The target is the sporulation inhibitor of replication protein SirA, from Bacillaceae.

Target sequence: MVLIKDAYFDCFLYEDSSLAHYIHHLLEEKKVSLEDDISKLNFDLANHQQVAEMITTNVLGINKVRVYSLKMNQRDFVFIFALSEEEAIQLYEKTFHQKPLNCHESLLDFEFYRGMEVVSFRDRRMEFGCFPAIAGYFSRER

Starting binder sequence: MPEYKAIRRSIEDEGNGRYLIIATYEDADGNEFTFRFRVAASKPAIQDIADAHIEDGAAILNQ

Computed backbone of the complex, before any changes:
């Protein structure tokens, strides 16, 4: 049994804007609830023009937050979730009181260790309530 | 400074449209580093997606 809430969450996790906005619309119009089985999704019930407008303006804010790798020194890097490279650099400078050596947009699919568990930046991003934010640190041998 | 290059990869089909990509990199001095990526991909697309991720991993290490 797959619930609508599970599909909705996955839309945010994997940045499926169209599906997310359609589900959002049906929830607001009370055509479905989060606890309904996925089979209850019927997009013929949607006002397609209203959904198109919501997608265009990105009411849900999907795919706005990216992850950036900022080089601190020869071996150390900080990862920052931010809306842009500029925002990531601004948080870095505010936090560390110096410029990063460079900045490179990273992939959300990178995994890193948290204790004995492995998590991706994609999963980690869902844990934050506001941005920009420090996502983690990485060091290489040389 | 030694530049890291990919020397090994593995791609594991975890089912349900997910793959685990593990890439090992090595610099000229023999220092190794390993990155992990977990991706949603179709079977026909996984090799191209893995290539792209492994290349980005090298870009991060050599940043």
């Amino acid at each position: 049994m797959v619930l609508i809430k599970d599909a909705y969450f996955d839309c945010f996790l994997y940045e499926d804007s169209s599906l997310a906005h359609y589900i959002h619309h049906l929830l607001e119009e009370k055509k479905v609830s989060l606890e309904d089985d996925i089979s209850k999704l019927n997009f013929d019930l949607a006002n397609h023009q209203q959904v198109a407008e919501m997608i265009t303006t990105n009411v849900l804010g999907i795919n706005k937050v990216r992850v950036y790798s900022l080089k601190m020194n020869q071996r150390d890097f900080v990862f920052i979730f931010a809306l842009s490279e500029e925002e990531a650099i601004q948080l870095y400078e505010k936090t560390f009181h110096q410029k990063p050596l460079n900045c490179h947009e990273s992939l959300l699919d990178f995994e890193f260790y948290r204790g004995m568990e492995v998590v991706s930046f994609r999963d980690r991003r869902m844990e934050f309530g506001c941005f920009p934010a420090i996502a983690g640190y990485f060091s290489r041998e040389r | 400074m030694p530049e890291y290059k990919a020397i090994r990869r593995s791609i594991e089909d975890e089912g349900n449209g997910r793959y685990l990509i593990i890439a090992t990199y090595e610099d000229a001095d023999g220092n190794e580093f390993t990155f992990r990526f977990r991706v949603a991909a179709s079977k026909p697309a996984i090799q191209d997606i893995a290539d792209a991720h492994i290349e980005d991993g090298a870009a991060i290490l050599n940043q």

All structures and binding outcomes described here are computed predictions, and none has been measured.

## Mutant 1: positions 10 and 40

Changing binder Ser10 to Glu and Ala40 to Arg improves predicted binding over the starting design. Position 10, in the first strand, has no persistent target contact in either form. In the third strand, Ala40 only grazes target Tyr14, whereas the longer Arg packs against the ring. Binder Pro2 also gains contact with target Arg142. The reach of Arg40 is a plausible cause of the gain, although it is not tested alone. Both substitutions are kept, and this mutant becomes the reference, the best design so far.

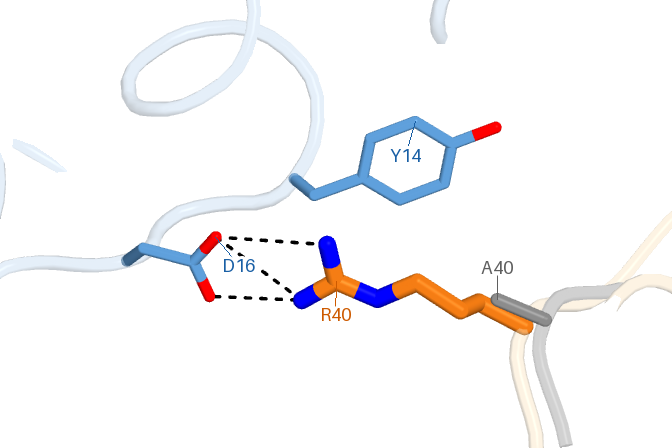
Ala40 to Arg near target Tyr14 and Asp16, with the old side chain in gray, the new one in orange and target residues in blue. These views use one predicted model apiece and draw its polar contacts as dashes; only those that persist from model to model count as bonds in the text.

## Mutant 2: positions 40 and 63

With Arg40 to Gln and Gln63 to Met, predicted binding is much weaker, and no reliable complex is modelled. In the reference, the binder's C-terminal Gln63 hydrogen bonds to target Ser69 and Asn102, packs against target Phe77 and His104, and bonds through its backbone to target Lys71. Met is similar in size but lacks the amide, so it probably cannot sustain this network. Gln40 may also cover target Tyr14 less well than Arg. Neither substitution is kept.

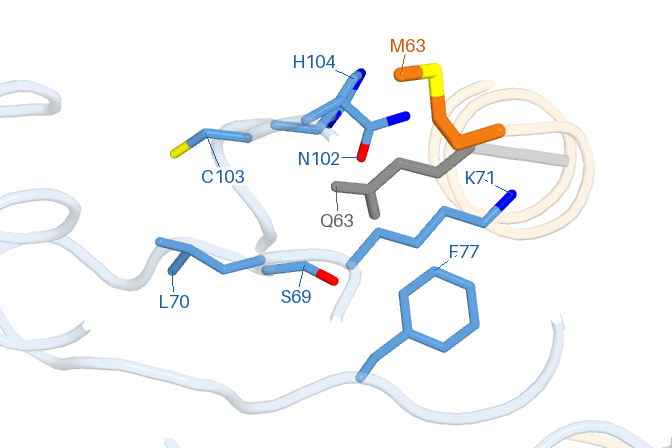
Gln63 to Met among target Ser69, Lys71, Phe77, Asn102 and His104.

## Mutant 3: positions 35 and 63

Phe35 to Trp together with Gln63 to Leu sharply reduces predicted binding. The mutant has no dependable placement, so only the old contacts can be read. Phe35, in the binder's third strand, lies against target Phe110 and Phe138, where a larger indole may not fit. Leu63, like Met, offers no side-chain hydrogen bonds to target Ser69 or Asn102. The reference stands.

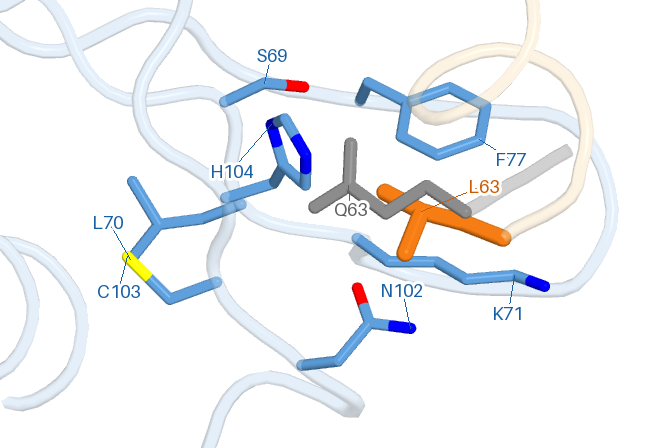
Gln63 to Leu beside target Ser69, Phe77, Asn102 and His104.

## Mutant 4: positions 1, 18 and 62

Met1 to Phe, Arg18 to Leu and Asn62 to Gln give far weaker predicted binding and leave the binder's position uncertain. Met1 and the helix residue Asn62 make only glancing contact with target Arg140, and Met1 also brushes target Lys71. Arg18, in the second strand, hydrogen bonds to target Tyr14, which a Leu side chain cannot do. That is the clearest chemical loss, but its share of the result is unknown. The mutant is discarded.

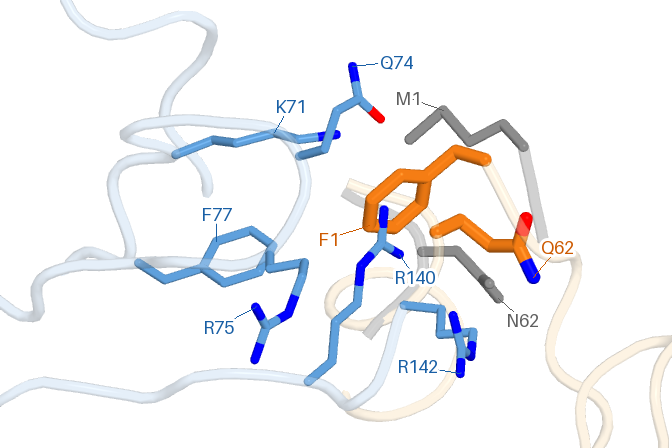
Asn62 to Gln and Met1 to Phe near target Lys71, Phe77, Arg140 and Arg142.

## Mutant 5: positions 14 and 33

Glu14 to Asp and Phe33 to Gln make predicted binding stronger. Binder position 14, in the first strand, has no lasting target contact before or after. In the third strand, Phe33 packs against target Phe138 and Arg140, while Gln retains only Phe138. Elsewhere, binder Arg18 gains a salt bridge to target Asp10. A polar residue may suit the charged neighborhood of position 33, but the contacts do not show which substitution helps. Both carry forward into the new reference.

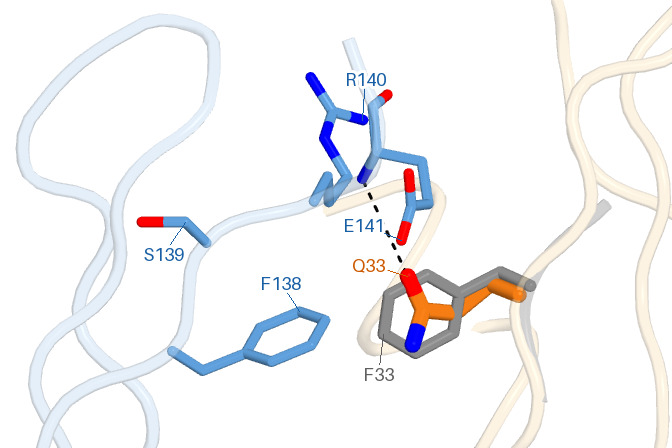
Phe33 to Gln alongside target Phe138, Ser139, Arg140 and Glu141.

## Mutant 6: positions 32 and 40

After Glu32 to Gln and Arg40 to Trp, predicted binding is greatly reduced. Binder position 32 skims target Glu141 in both forms. In the current reference, Arg40 forms salt bridges with target Asp10 and Asp16 while packing on Tyr14, and Trp keeps none of these contacts. The bridge from binder Arg18 to target Asp10 also disappears, although binder Asp56 gains a hydrogen bond to the backbone of target Leu107. This acidic patch appears to favor positive charge over aromatic bulk. The reference is retained.

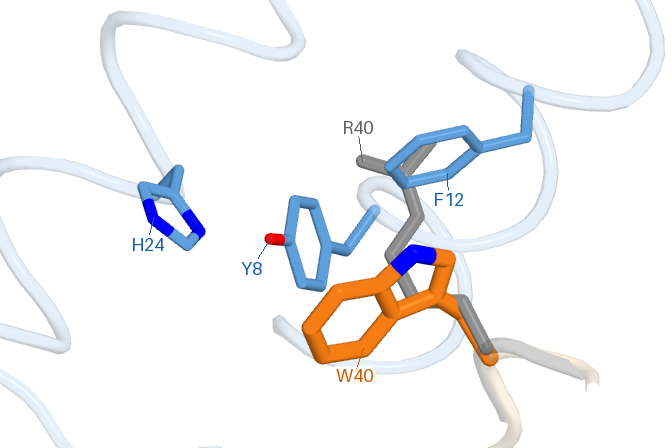
Arg40 to Trp, shown with target Tyr8, Phe12 and His24.

## Mutant 7: positions 32, 56 and 61

Combining Glu32 to His, Asp56 to Tyr and Leu61 to Gln weakens predicted binding severely, with no well-defined complex. Glu32 is peripheral, but the other two residues lie on the binder helix facing the target. Asp56 rests on target Leu107, and Leu61 packs on target Phe138 while its backbone bonds to target Arg140. Tyr may crowd the first site, and Gln would put a polar group against an aromatic surface at the second. None is adopted.

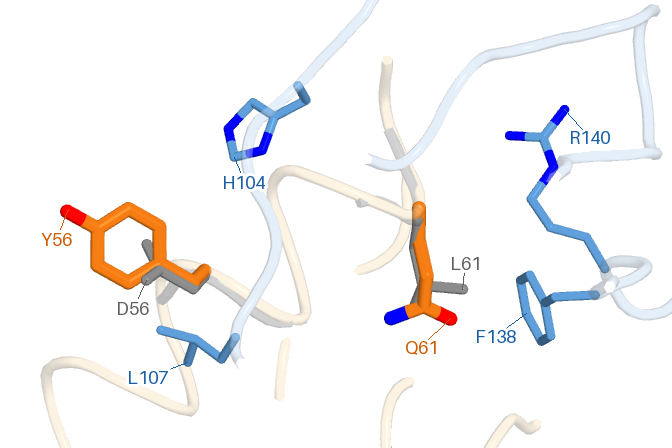
Asp56 to Tyr and Leu61 to Gln with target His104, Leu107, Phe138 and Arg140.

## Mutant 8: positions 53 and 63

For His53 to Tyr with Gln63 to Asn, predicted binding is weaker. On the binder helix, Tyr53 reproduces the contacts of His, packing on target Leu107 and Asp109 and hydrogen bonding to the latter. Asn63 still contacts target Lys71, Phe77 and Asn102 and adds a backbone bond to target Arg140, but it loses target Ser69 and His104. The amide, now one methylene shorter, probably cannot span the whole site. The reference does not change.

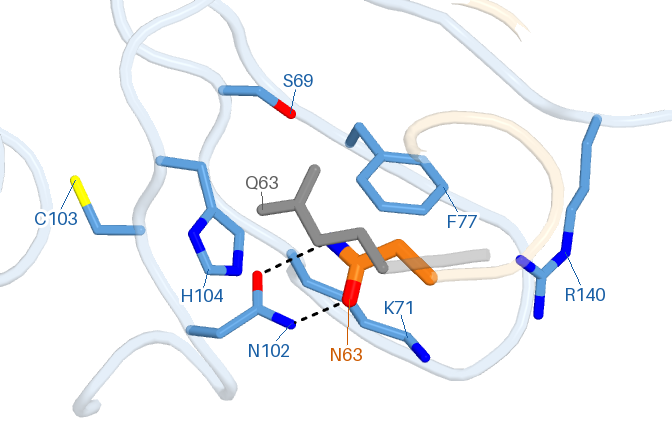
Gln63 to Asn with target Ser69, Lys71, Phe77, Asn102, His104 and Arg140.

## Mutant 9: positions 36 and 63

Arg36 to Glu and Gln63 to Arg cause a large drop in predicted binding, and the binder finds no settled orientation. Arg36, in the third strand, pairs backbone to backbone with target Glu111, forms a salt bridge to it and packs on target Val118. Glu would turn that attraction into repulsion. Arg63 can donate hydrogen bonds, but it is longer than Gln and would bring positive charge near target Lys71. Both substitutions are dropped.

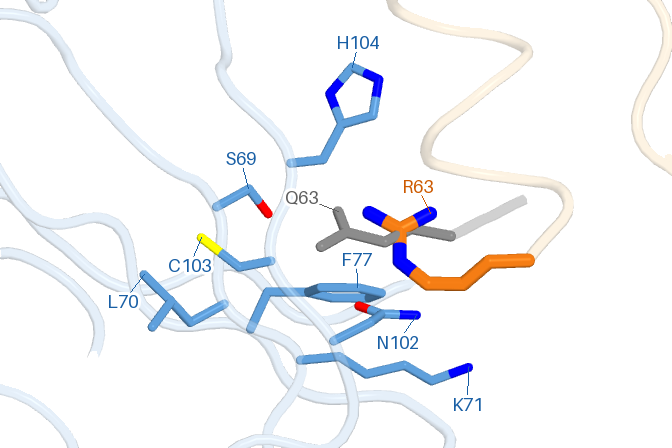
Gln63 to Arg near target Ser69, Lys71, Phe77, Asn102 and His104.

## Mutant 10: positions 37 and 60

Phe37 to Leu and Ile60 to Leu leave predicted binding much reduced, without a trustworthy bound model. From the binder's third strand, Phe37 covers target Leu107, Asp109 and Phe110. From the helix, Ile60 meets target His104, Ser106 and Phe110. Both replacements are hydrophobic, but one removes a flat ring and the other moves a branch point, so shape probably matters around target Phe110. The reference is kept.

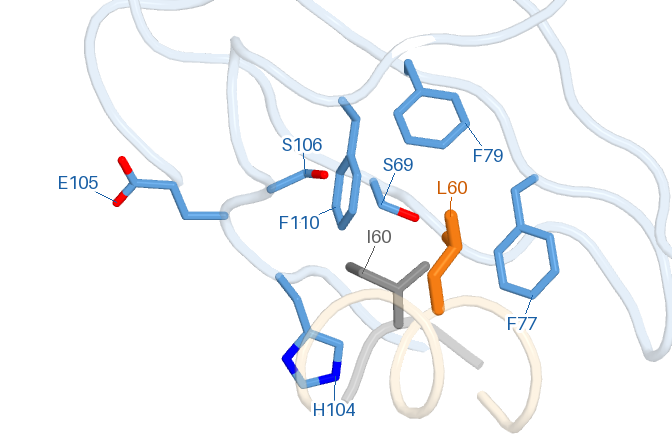
Ile60 to Leu near target Phe77, Phe79, His104, Ser106 and Phe110.

## Mutant 11: positions 4 and 37

When Tyr4 to Gln is paired with Phe37 to Met, predicted binding is far weaker and no convincing complex emerges. Tyr4, in the binder's N-terminal loop, only brushes target Arg140 and Glu141. Phe37 is the more substantial contact, and flexible Met, like Leu, may be a poor stand-in for its ring against target Phe110. An effect of Gln4 on the binder's own fold cannot be excluded. Neither carries forward.

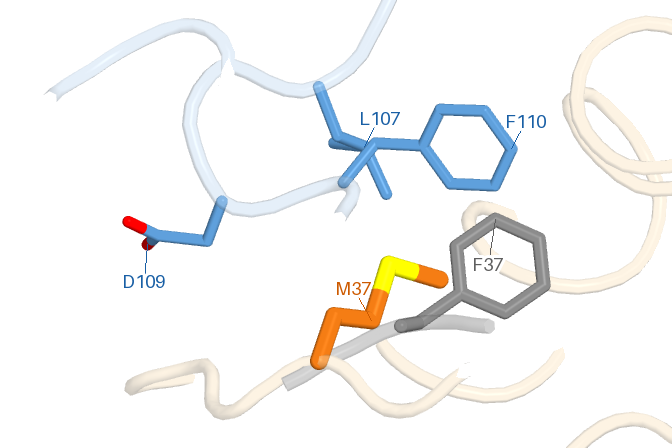
Phe37 to Met beside target Leu107, Asp109 and Phe110.

## Mutant 12: positions 53 and 63

His53 to Ile plus Gln63 to Ser markedly reduces predicted binding. The mutant cannot be placed with confidence. Unlike His or Tyr, Ile53 has no side-chain group to hydrogen bond with target Asp109. Ser63 is polar but shorter even than Asn, and is unlikely to reach across target Ser69, Asn102 and His104. The reference remains in place.

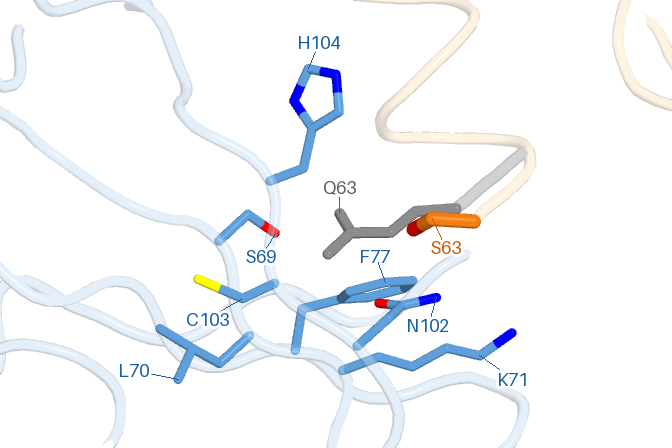
Gln63 to Ser with target Ser69, Phe77, Asn102 and His104.

## Mutant 13: positions 2, 20 and 43

With Pro2 to Ser, Leu20 to Gln and Lys43 to Ala, predicted binding is improved. Binder positions 2, in the N-terminal loop, and 43, in the helix, make no sustained target contact in either design. Position 20, in the second strand, lightly touches target Glu111 as either Leu or Gln. Binder Arg38 even loses its salt bridge to that glutamate, so the contacts do not account for the gain. All three substitutions enter the new reference.

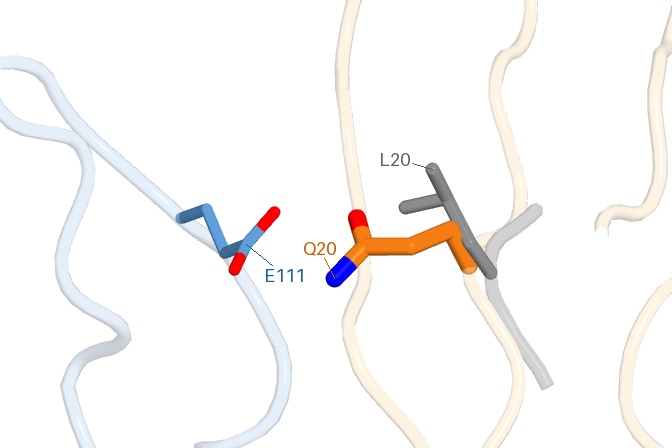
Leu20 to Gln near target Glu111.

## Mutant 14: positions 33 and 56

Gln33 to Phe and Asp56 to Ile make predicted binding much weaker, and the binding mode becomes uncertain. In this reference, Asp56 hydrogen bonds to target His104 and Ser106 as well as packing on Leu107. Ile could supply packing but not those side-chain bonds. Phe33 restores a residue that contacted target Phe138 in earlier, well-defined complexes, so Ile56 is the likelier cause. The mutant is set aside.

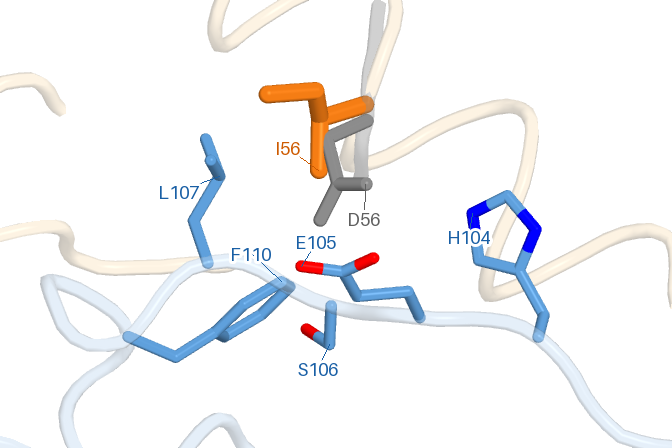
Asp56 to Ile next to target His104, Ser106, Leu107 and Phe110.

## Mutant 15: positions 35 and 36

The neighboring substitutions Phe35 to Tyr and Arg36 to Leu reduce predicted binding steeply, yielding no reliable placement. Tyr35 adds a hydroxyl where the reference packs a plain ring against target Phe110 and Phe138. As with Trp, there may be too little room. Leu36 could in principle keep the backbone pairing with target Glu111, but not the salt bridge. Neither is retained.

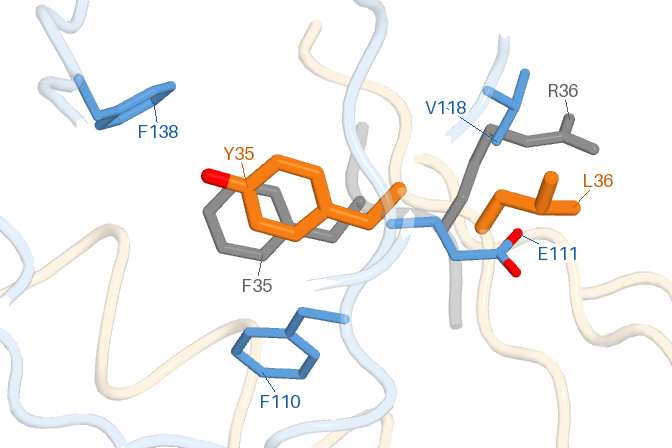
Arg36 to Leu and Phe35 to Tyr with target Phe110, Glu111, Val118 and Phe138.

## Mutant 16: positions 61 and 63

Following Leu61 to Ile and Gln63 to Asn, predicted binding is far weaker, with no clear bound arrangement. Asn63 is less costly in mutant 8, which suggests that Ile61 adds to the loss, although the background also differs. Branching next to the backbone could disturb the end of the binder helix, where Leu61 packs on target Phe138 and its backbone bonds to target Arg140. The reference holds.

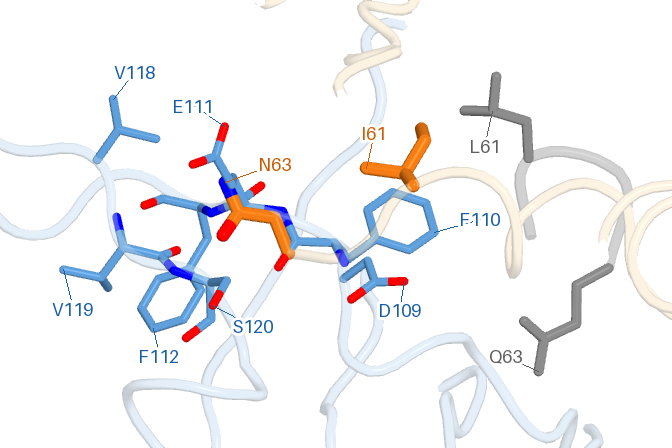
Gln63 to Asn and Leu61 to Ile, shown with target Asp109 to Phe112 and Val118 to Ser120.

## Mutant 17: positions 20, 57 and 63

Gln20 to Asn, Gly57 to Ile and Gln63 to His together weaken predicted binding greatly, and the modelled complex is unreliable. Gln20 has only marginal contact with target Glu111. Gly57, in the binder helix, sits just within reach of target Phe110, so a bulky Ile might push the surfaces apart. His63 is polar, but its rigid ring may not reproduce the bonds of Gln to target Ser69 and Asn102. All are rejected.

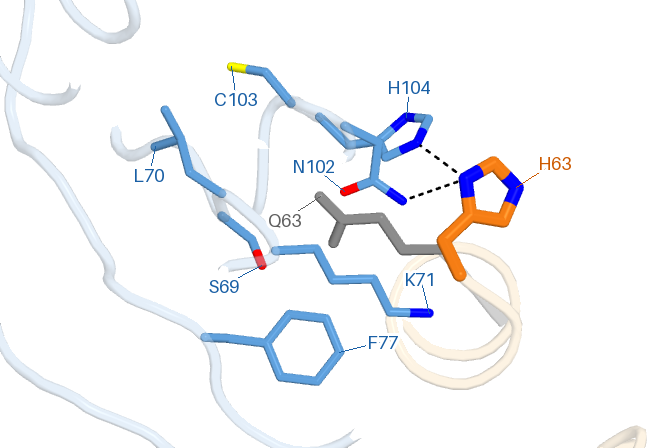
Gln63 to His among target Ser69, Lys71, Phe77, Asn102 and His104.

## Mutant 18: positions 4 and 32

Tyr4 to Trp and Glu32 to Lys give much weaker predicted binding. Binder Tyr4 grazes target Arg140, Glu141 and Arg142, and binder Glu32 grazes Glu141, while neither replacement keeps a consistent contact. The loss of such light contacts does not readily explain so large a decline. The reference is left as it is.

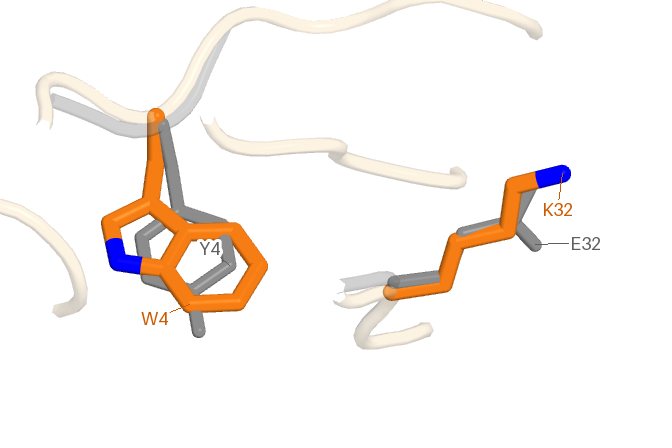
Tyr4 to Trp and Glu32 to Lys, with no target residue close enough to be drawn.

## Mutant 19: positions 20 and 33

With Gln20 to Lys and Gln33 to Trp, predicted binding is strongly reduced and no credible complex forms. Lys20 lies near target Glu111, but any attraction is evidently not enough to offset the loss. Gln33 packs on target Phe138, and Trp may be too large for a site that has accommodated both Gln and Phe. The two effects cannot be separated, and neither substitution is kept.

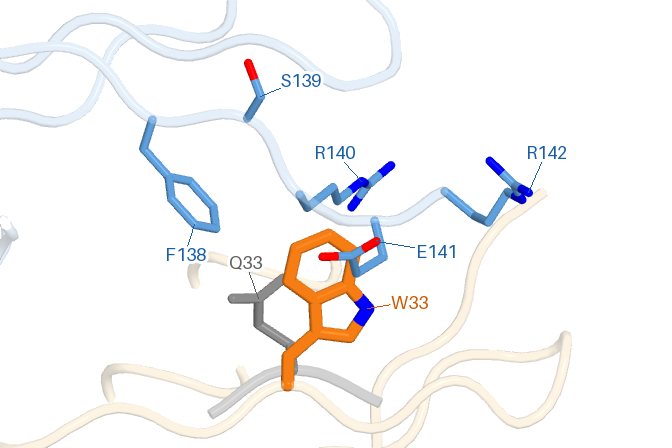
Gln33 to Trp beside target Phe138, Arg140, Glu141 and Arg142.

## The resulting design

Mutant 13 is the best design overall, with a confidently modelled interface and far stronger predicted binding than the starting binder. It carries Pro2 to Ser, Ser10 to Glu, Glu14 to Asp, Leu20 to Gln, Phe33 to Gln, Ala40 to Arg and Lys43 to Ala.

Final binder sequence: MSEYKAIRREIEDDGNGRYQIIATYEDADGNEQTFRFRVRASAPAIQDIADAHIEDGAAILNQ

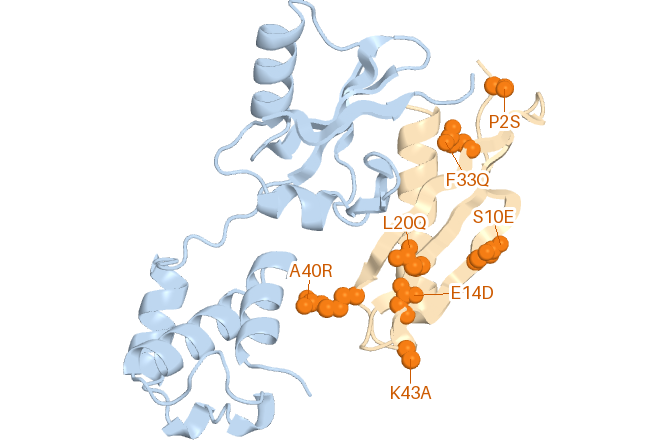
The whole final complex, with the target in pale blue, the binder in pale orange and side chains that differ from the start as orange spheres.

## What the predictions favor

Because every mutant combines substitutions, preferences at single positions are inferences. The predictions favor a binder strand whose backbone pairs with target Asp109 and Glu111 through positions 38 and 36. Positive side chains suit the target's acidic residues, with binder Arg36 facing Glu111, Arg18 facing Asp10, and Arg40 bridging Asp10 and Asp16 while resting on Tyr14.

Around target Phe110 and Phe138, the models prefer closely fitted hydrophobic residues: binder Phe35, Phe37, Ile60 and Leu61, with Gln33 at the edge and room left by Gly57. The binder helix also supplies polar partners, His53 for target Asp109 and Asp56 for target His104 and Ser106. At the C-terminus, Gln63 appears to have the length and amide needed for target Ser69 and Asn102, and every mutant replacing it has weaker predicted binding.

The predictions argue against removing these charges and hydrogen bonds, reshaping the hydrophobic residues even conservatively, or adding Trp at positions 4, 33, 35 or 40. The computed gains all come from changes at the margins of the interface or away from it, with its central residues left intact.